# Substitutions in a nanobody directed at a Colwellbacteria histidine kinase domain protein

The target was the signal transduction histidine kinase dimerisation/phosphoacceptor domain-containing protein from Candidatus Colwellbacteria.

Target sequence: MENPGEGQEDHLRVLKHNLKTPLTVVKGYLSFWKNDSNLRFPPKKQKEFVMKALENAEKLEELINTTFEEIMKDYEKKENKVI

Starting nanobody, numbered sequentially along the chain: QVQLQESGGGLVQPGGSLRLSCAASGSISGGDVMGWYRQAPGKQREPVAISINPGVTEYAEPVKGRFTISRDNAQNKVYLQMNSLKPEDTAVYYCWLYNLPTDSFSWGQGTQVTVSS

Predicted structure:
Amino acid sequence: MENPGEGQEDHLRVLKHNLKTPLTVVKGYLSFWKNDSNLRFPPKKQKEFVMKALENAEKLEELINTTFEEIMKDYEKKENKVI
Amino acid sequence: QVQLQESGGGLVQPGGSLRLSCAASGSISGGDVMGWYRQAPGKQREPVAISINPGVTEYAEPVKGRFTISRDNAQNKVYLQMNSLKPEDTAVYYCWLYNLPTDSFSWGQGTQVTVSS
């Protein structure tokens, strides 16, 4: 018989992973600026990469908001089932 | 530090294809950014392709549409599929890996690609 909290824990692990994906992309694009001496991208490309980092930060913000709403809905459903 | 070893270089005719492989001596984590750069004789090295993760890639304009970077984290390998090769693609190709969590780079030793009639 499954532990009542096990399904919720797996859901949170998936949500954490989904949030980390755009965060990793943000950090990836910014790392090219930080490591210019090693990678030497042209200035136009570096500017493009910073803009892409911003785009992915905005995606992360939206994903955080929707993830929080999903967690709150799931939490409320479990509260109602106990009643 | 992860050690990197490239393979798959060689002599090919214009319009031909090659697949470069880069084997890592240690585990490749999901936090690794990987890529290829190249250096032709007498020229500055230049970036070719980047994989931030399997779904997020960047290409230098001269190779866009012709080259494809991919990765196999389970086998600790990075690939560069090079199609429609041109003489100007002649260079030593280097694999690199950047570990975001530890802020560390690893560089390969290079593999020669020569595109000539």

All complexes were modelled, and all binding outcomes were predicted from them rather than measured.

## Isoleucine 52 to threonine, tryptophan 96 to tyrosine

This variant ranked far below the starting nanobody. In that parent sequence, Ile52 of CDR2 lay against target Gly28, Tyr29 and Phe32, and Trp96 of CDR3 against target Leu39. Both replacements offered less nonpolar surface, a plausible cost, but the variant could not be placed reliably enough to inspect its contacts.

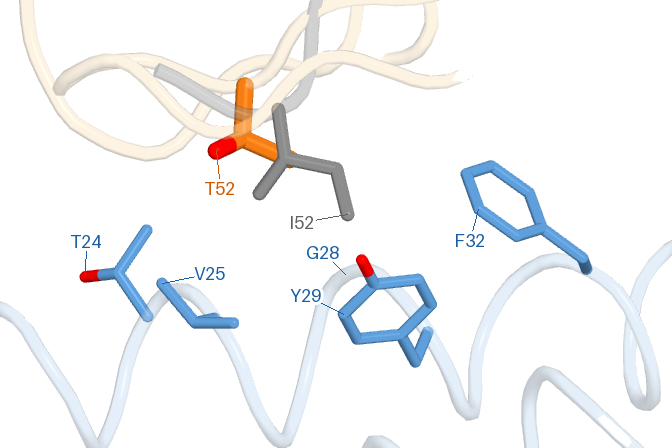
Isoleucine 52 to threonine, overlaid on the parent pose near target Gly28, Tyr29 and Phe32, with the old side chain gray, the new orange and target residues blue. Only one of the repeated predictions is pictured each time, with dashes for its possible hydrogen bonds; the text goes by what most predictions agree on, which may be fewer bonds.

## Glycine 30 to aspartate, phenylalanine 105 to glutamine

Predicted affinity was higher, and both substitutions entered the parent sequence. Position 30 only grazed target Thr24 either way. Phe105 had rested on target Asn35, Asn38 and Leu39, whereas glutamine merely brushed Asn35 and Leu39. The benefit may have been indirect: binder Tyr59 gained a backbone hydrogen bond to target Lys45, and binder Trp96 reached target Phe32.

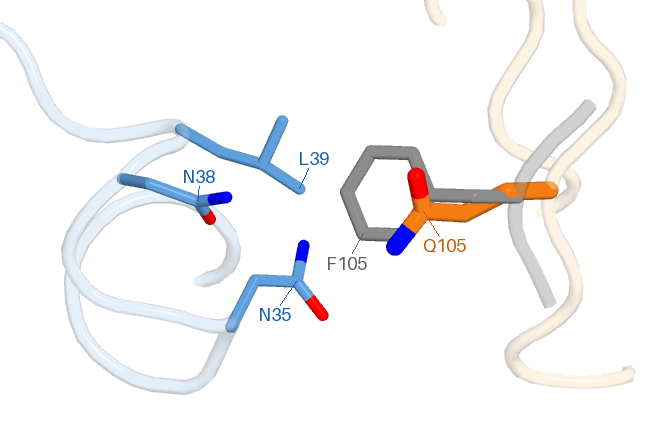
Phenylalanine 105 to glutamine, beside target Asn35, Asn38 and Leu39.

## Valine 33 to phenylalanine, valine 56 to asparagine, aspartate 103 to glutamine

The combination underperformed the parent sequence in silico. Position 33 exchanged target Phe32 for Gly28, Asn56 kept target Val25 but lost Tyr29, and neutral Gln103 gave up the salt bridge to target Lys34. Binder Tyr98 and Leu100 also lost packing, so no single cause stood out.

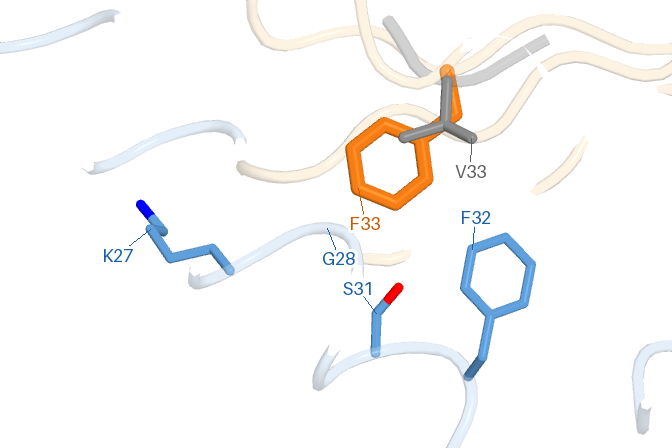
Valine 33 to phenylalanine, with target Lys27, Gly28, Ser31 and Phe32.

## Isoleucine 52 to lysine, tyrosine 98 to serine, leucine 100 to arginine

Predicted affinity fell sharply, and no dependable complex emerged. Ile52 and Leu100 had both covered target Gly28, where the absent side chain leaves helix backbone open to nonpolar packing. Positive charges there, near target Lys27, probably fitted poorly, although serine also removed the ring that had met target Ser31 and Asn35.

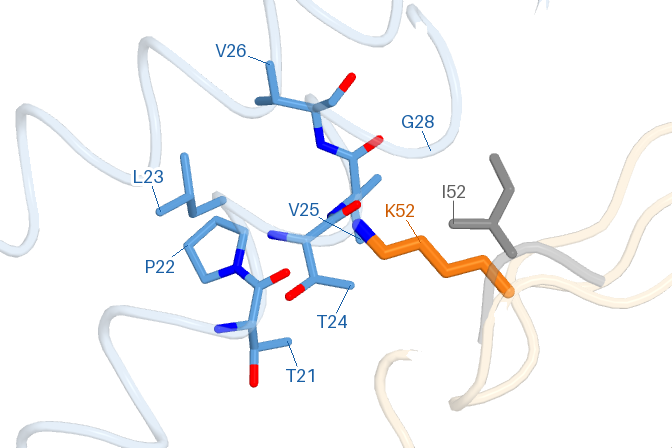
Isoleucine 52 to lysine, superimposed on the parent pose near target Thr24, Val25 and Gly28.

## Isoleucine 50 to valine, tyrosine 98 to serine, aspartate 103 to tryptophan

The ranking hardly moved, and the parent sequence stayed. The shorter Val50 held target Phe32 and Phe41 but lost Phe49, and Ser98 made no lasting contact. Trp103 replaced the salt bridge with packing along target Lys27, Ser31 and Lys34, which may have offset those losses.

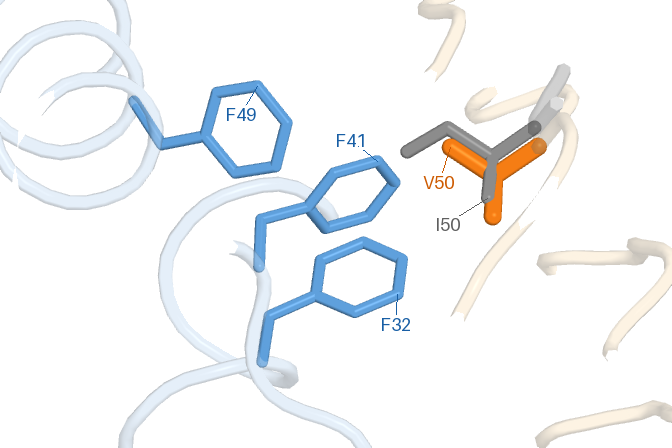
Isoleucine 50 to valine, among target Phe32, Phe41 and Phe49.

## Isoleucine 52 to glutamate, valine 56 to isoleucine

This pair ranked much lower than the parent sequence. The original side chains had together covered target Val25, Gly28 and Tyr29, while the variant's placement was uncertain. Burying a carboxylate at 52 seemed a likelier problem than adding one carbon at 56, though the two were not separated.

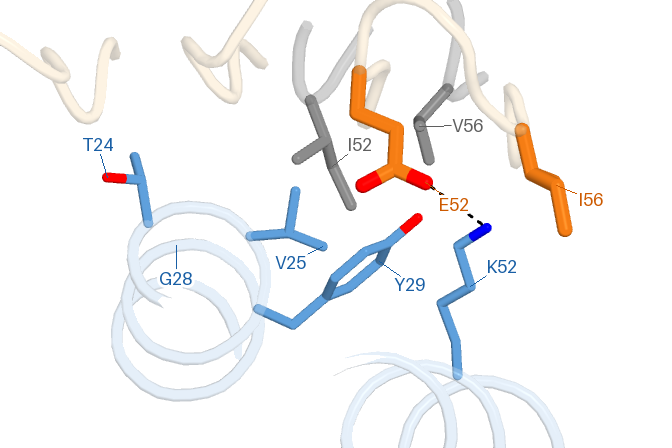
Isoleucine 52 to glutamate and valine 56 to isoleucine, near target Val25, Gly28 and Tyr29.

## Aspartate 30 to leucine, glycine 31 to asparagine, leucine 100 to glutamate

These substitutions lowered predicted affinity. Leu30 still only skimmed target Thr24, while Asn31 settled against it. Glu100 formed a salt bridge with target Lys27 but left Gly28, and binder Glu58 lost its packing against target Lys52. The new charge pair may not have repaid the lost packing.

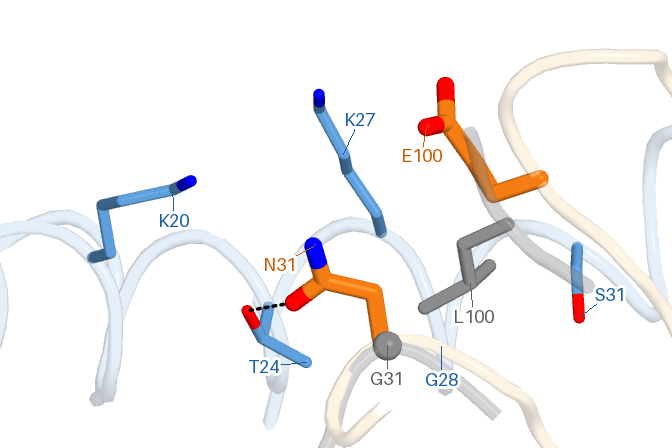
Leucine 100 to glutamate and glycine 31 to asparagine, with target Thr24, Lys27 and Gly28.

## Asparagine 53 to leucine, tyrosine 59 to aspartate, proline 101 to lysine

The variant outperformed the parent sequence in silico and replaced it. Asn53 had scarcely reached target Thr21 and Val25, whereas leucine packed against target Thr24, whose methyl group suits a nonpolar neighbor. Asp59 kept the backbone hydrogen bond to target Lys45, which gained packing from binder Glu58 and no longer sat near the like charge of binder Lys64. Lys101 found no stable partner. Either the packing or the electrostatics could have helped.

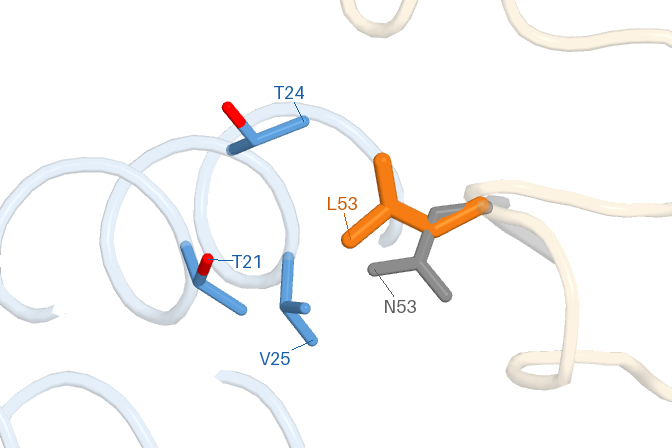
Asparagine 53 to leucine, beside target Thr21, Thr24 and Val25.

## Aspartate 30 to asparagine, tyrosine 98 to leucine, serine 104 to glutamate

Predicted affinity was essentially unchanged, and nothing was carried forward. Leu98 only brushed target Ser31 and Asn35, where tyrosine had packed, suggesting that the ring contributed little. Position 30 remained marginal, and 104 stayed without a consistent contact.

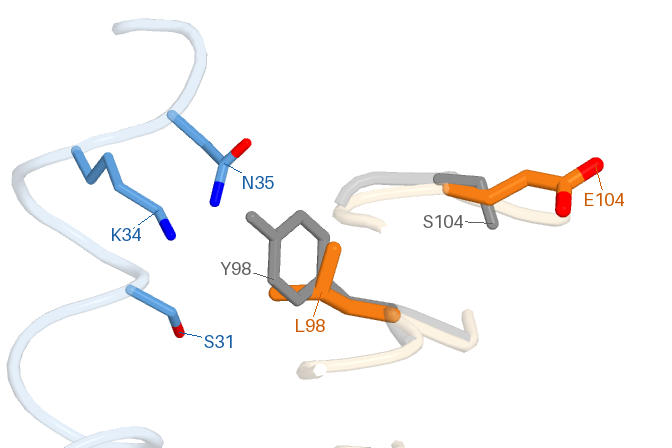
Tyrosine 98 to leucine and serine 104 to glutamate, with target Ser31, Lys34 and Asn35.

## Aspartate 59 to tyrosine, tyrosine 98 to leucine

This variant ranked about level with the parent sequence and was not kept. Tyr59 preserved the hydrogen bond to target Lys45, as expected of a main-chain interaction, although binder Lys64 again approached that lysine. Leu98 retained only a glancing contact with target Ser31.

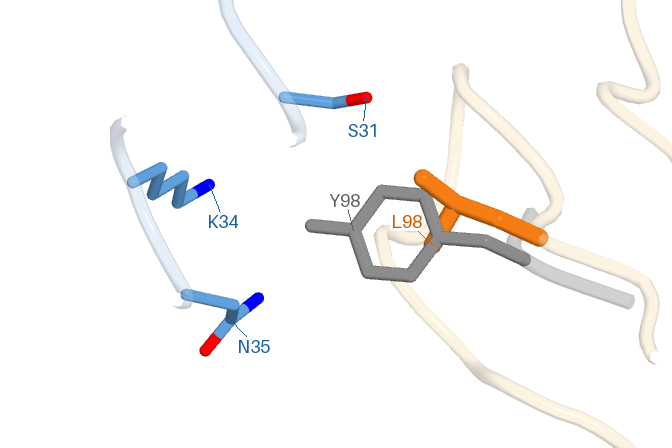
Tyrosine 98 to leucine, near target Ser31, Lys34 and Asn35.

## Tyrosine 98 to leucine, aspartate 103 to glycine, serine 104 to glutamate

In silico, the result was a near tie that left the parent sequence in place. Gly103 abolished the salt bridge to target Lys34 and Leu98 again sat loosely, while binder Ile52 picked up target Thr24. The bridge appeared dispensable, perhaps because water competes well for charges on a protein surface.

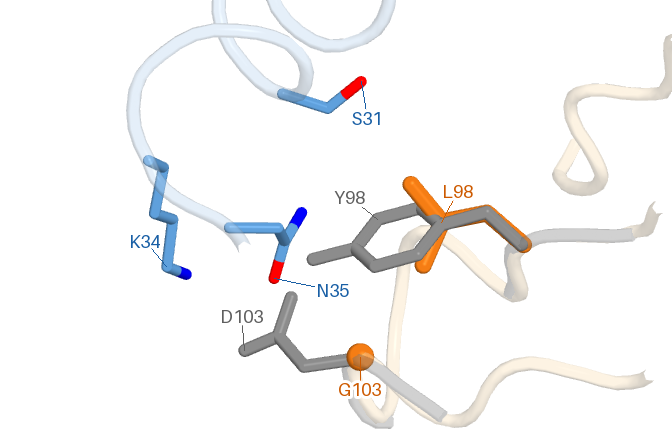
Tyrosine 98 to leucine and aspartate 103 to glycine, alongside target Ser31, Lys34 and Asn35.

## Isoleucine 52 to phenylalanine, leucine 53 to isoleucine, glutamate 58 to tyrosine

The ranking dropped steeply, and the model gave no trustworthy pose. Glu58 had hydrogen-bonded to target Tyr29 and formed salt bridges with target Lys45 and Lys52, a charge pairing tyrosine cannot supply. Phe52 may also have crowded the helix at target Gly28, and Ile53 changed the shape facing target Thr24. Their separate costs remained unknown.

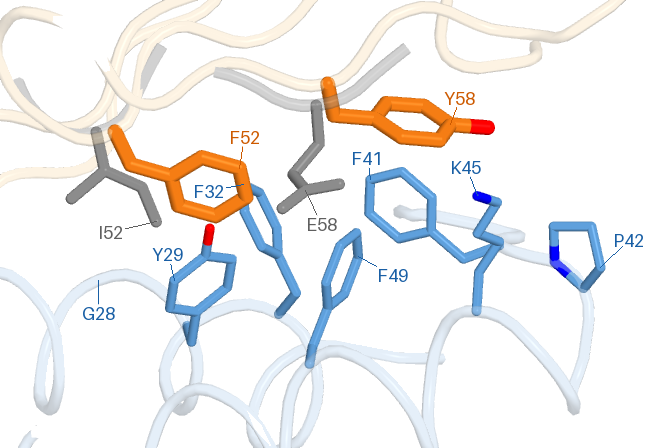
Glutamate 58 to tyrosine and isoleucine 52 to phenylalanine, with target Gly28, Tyr29, Phe32, Lys45 and Phe49.

## Aspartate 30 to proline, glutamate 58 to asparagine, aspartate 59 to glutamine

Here too, predicted affinity was far lower, with no well-defined binding geometry. Asparagine lacked the reach and charge with which Glu58 had spanned target Lys45 and Lys52. That was the likeliest explanation, though Gln59 removed another nearby negative charge and Pro30 could have distorted CDR1.

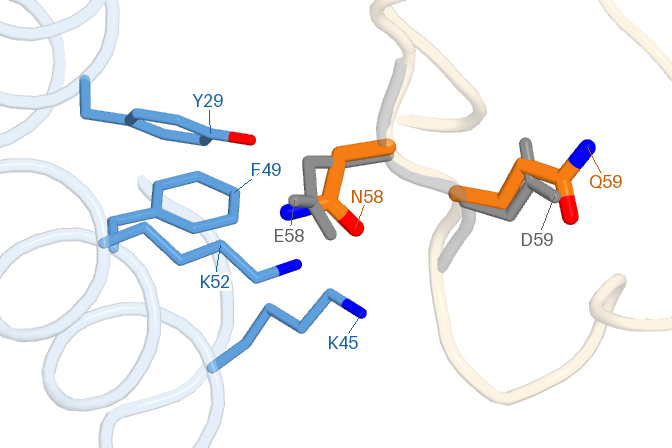
Glutamate 58 to asparagine and aspartate 59 to glutamine, laid onto the parent pose by target Tyr29, Lys45, Phe49 and Lys52.

## Serine 29 to threonine, aspartate 59 to tyrosine, tyrosine 98 to leucine

The variant performed much like the parent sequence in silico and was set aside. Binder position 29 made no persistent contact in either form, and Leu98 loosened as before. This time Tyr59 lost the backbone hydrogen bond and only grazed target Phe41 and Lys45, suggesting that this bond was not essential.

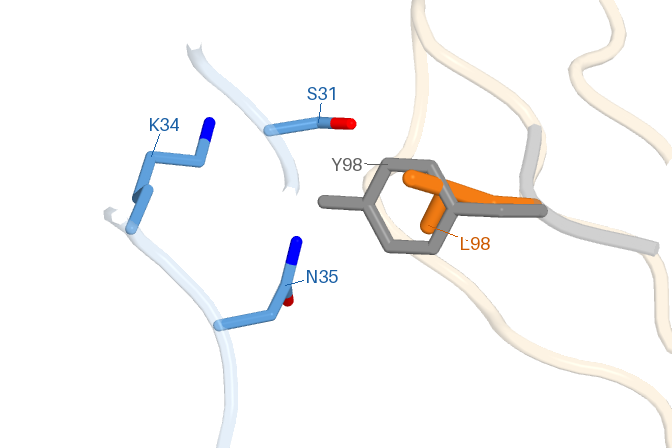
Tyrosine 98 to leucine, shown with target Ser31, Lys34 and Asn35.

## Isoleucine 50 to leucine, aspartate 59 to leucine

Predicted affinity held steady, so neither substitution was adopted. Leu50 added target Phe49 to the parent's contacts with Phe32 and Phe41, while binder Val33 lost target Phe32. Leu59 kept the backbone hydrogen bond. The target's aromatic cluster seemed to accept several aliphatic shapes at 50.

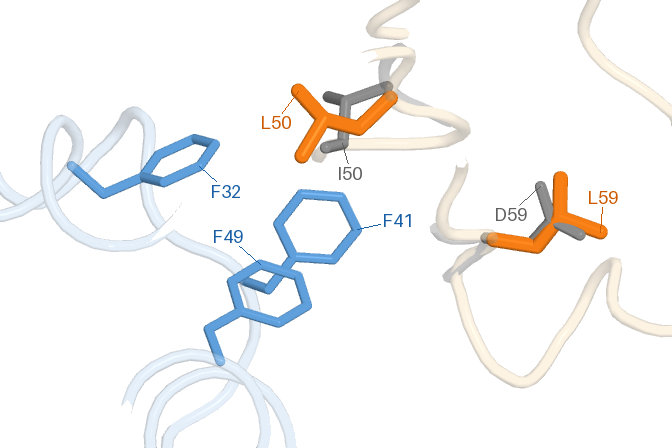
Isoleucine 50 to leucine and aspartate 59 to leucine, with target Phe32, Phe41 and Phe49.

## Aspartate 59 to tyrosine, lysine 101 to arginine, aspartate 103 to glycine

No clear change in rank followed, and the parent sequence was retained. Tyr59 maintained the backbone bond to target Lys45, Arg101 had no regular partner, and Gly103 again removed the bridge to target Lys34. The repeated tolerance of Tyr59 hinted that aspartate there had not driven the earlier gain.

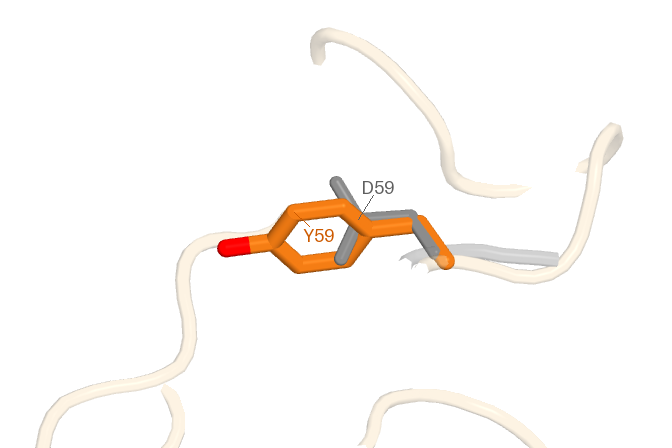
Aspartate 59 to tyrosine, with no target residue near enough to be drawn.

## Valine 33 to methionine, glycine 55 to aspartate, tyrosine 98 to leucine

This variant ranked higher, and all three substitutions were kept. The long, flexible Met33 reached target Gly28 while holding Phe32, which phenylalanine at 33 had not managed. Asp55 had no settled contact, and Leu98 lightly touched target Ser31 and Asn35. Elsewhere, binder Gln105 gained a hydrogen bond to target Asn35, and binder Ile52 and Ala60 met target Thr24 and Phe41, respectively, although binder Glu58 and Trp96 lost some packing. Since earlier Leu98 variants had been neutral, methionine was a plausible contributor, but its effect was not separated from that of Asp55.

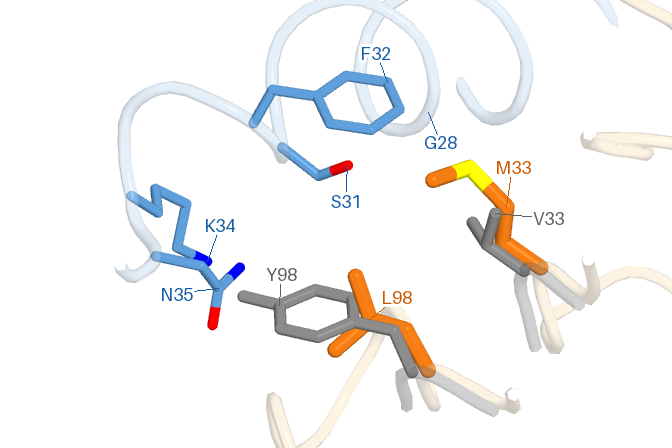
Valine 33 to methionine and tyrosine 98 to leucine, near target Gly28, Ser31, Phe32 and Asn35.

## The resulting nanobody and what the predictions favored

That last variant was the best overall, with a confidently modelled interface and far higher predicted affinity than the starting nanobody. It carried Asp30, Met33, Leu53, Asp55, Asp59, Leu98, Lys101 and Gln105.

Final sequence: QVQLQESGGGLVQPGGSLRLSCAASGSISDGDMMGWYRQAPGKQREPVAISILPDVTEDAEPVKGRFTISRDNAQNKVYLQMNSLKPEDTAVYYCWLLNLKTDSQSWGQGTQVTVSS

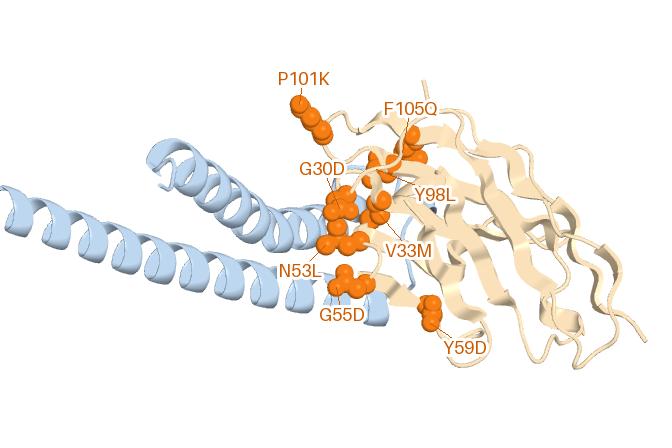
The whole final complex, with the target pale blue, the binder pale orange and side chains that differ from the start as orange spheres.

The predictions favored an interface centered on CDR2: an aliphatic residue at 50 against target Phe32, Phe41 and Phe49, and Ile52, Leu53 and Val56 over the helical patch of target Thr24, Val25, Gly28 and Tyr29. Beside them, Glu58 supplied a long acidic side chain for target Tyr29, Lys45 and Lys52. Nonpolar Met33 and Leu100 completed the cover of target Gly28, polar Gln105 suited target Asn35, and the binder's aromatic Tyr37, Trp96 and Trp107 gathered around target Leu39.

Binder positions 59, 98 and 103 accepted quite different side chains. The predictions argued against charge at 100 and, most strongly, against replacing Ile52 or Glu58: every variant that altered either of those two ranked far lower, though always alongside other substitutions.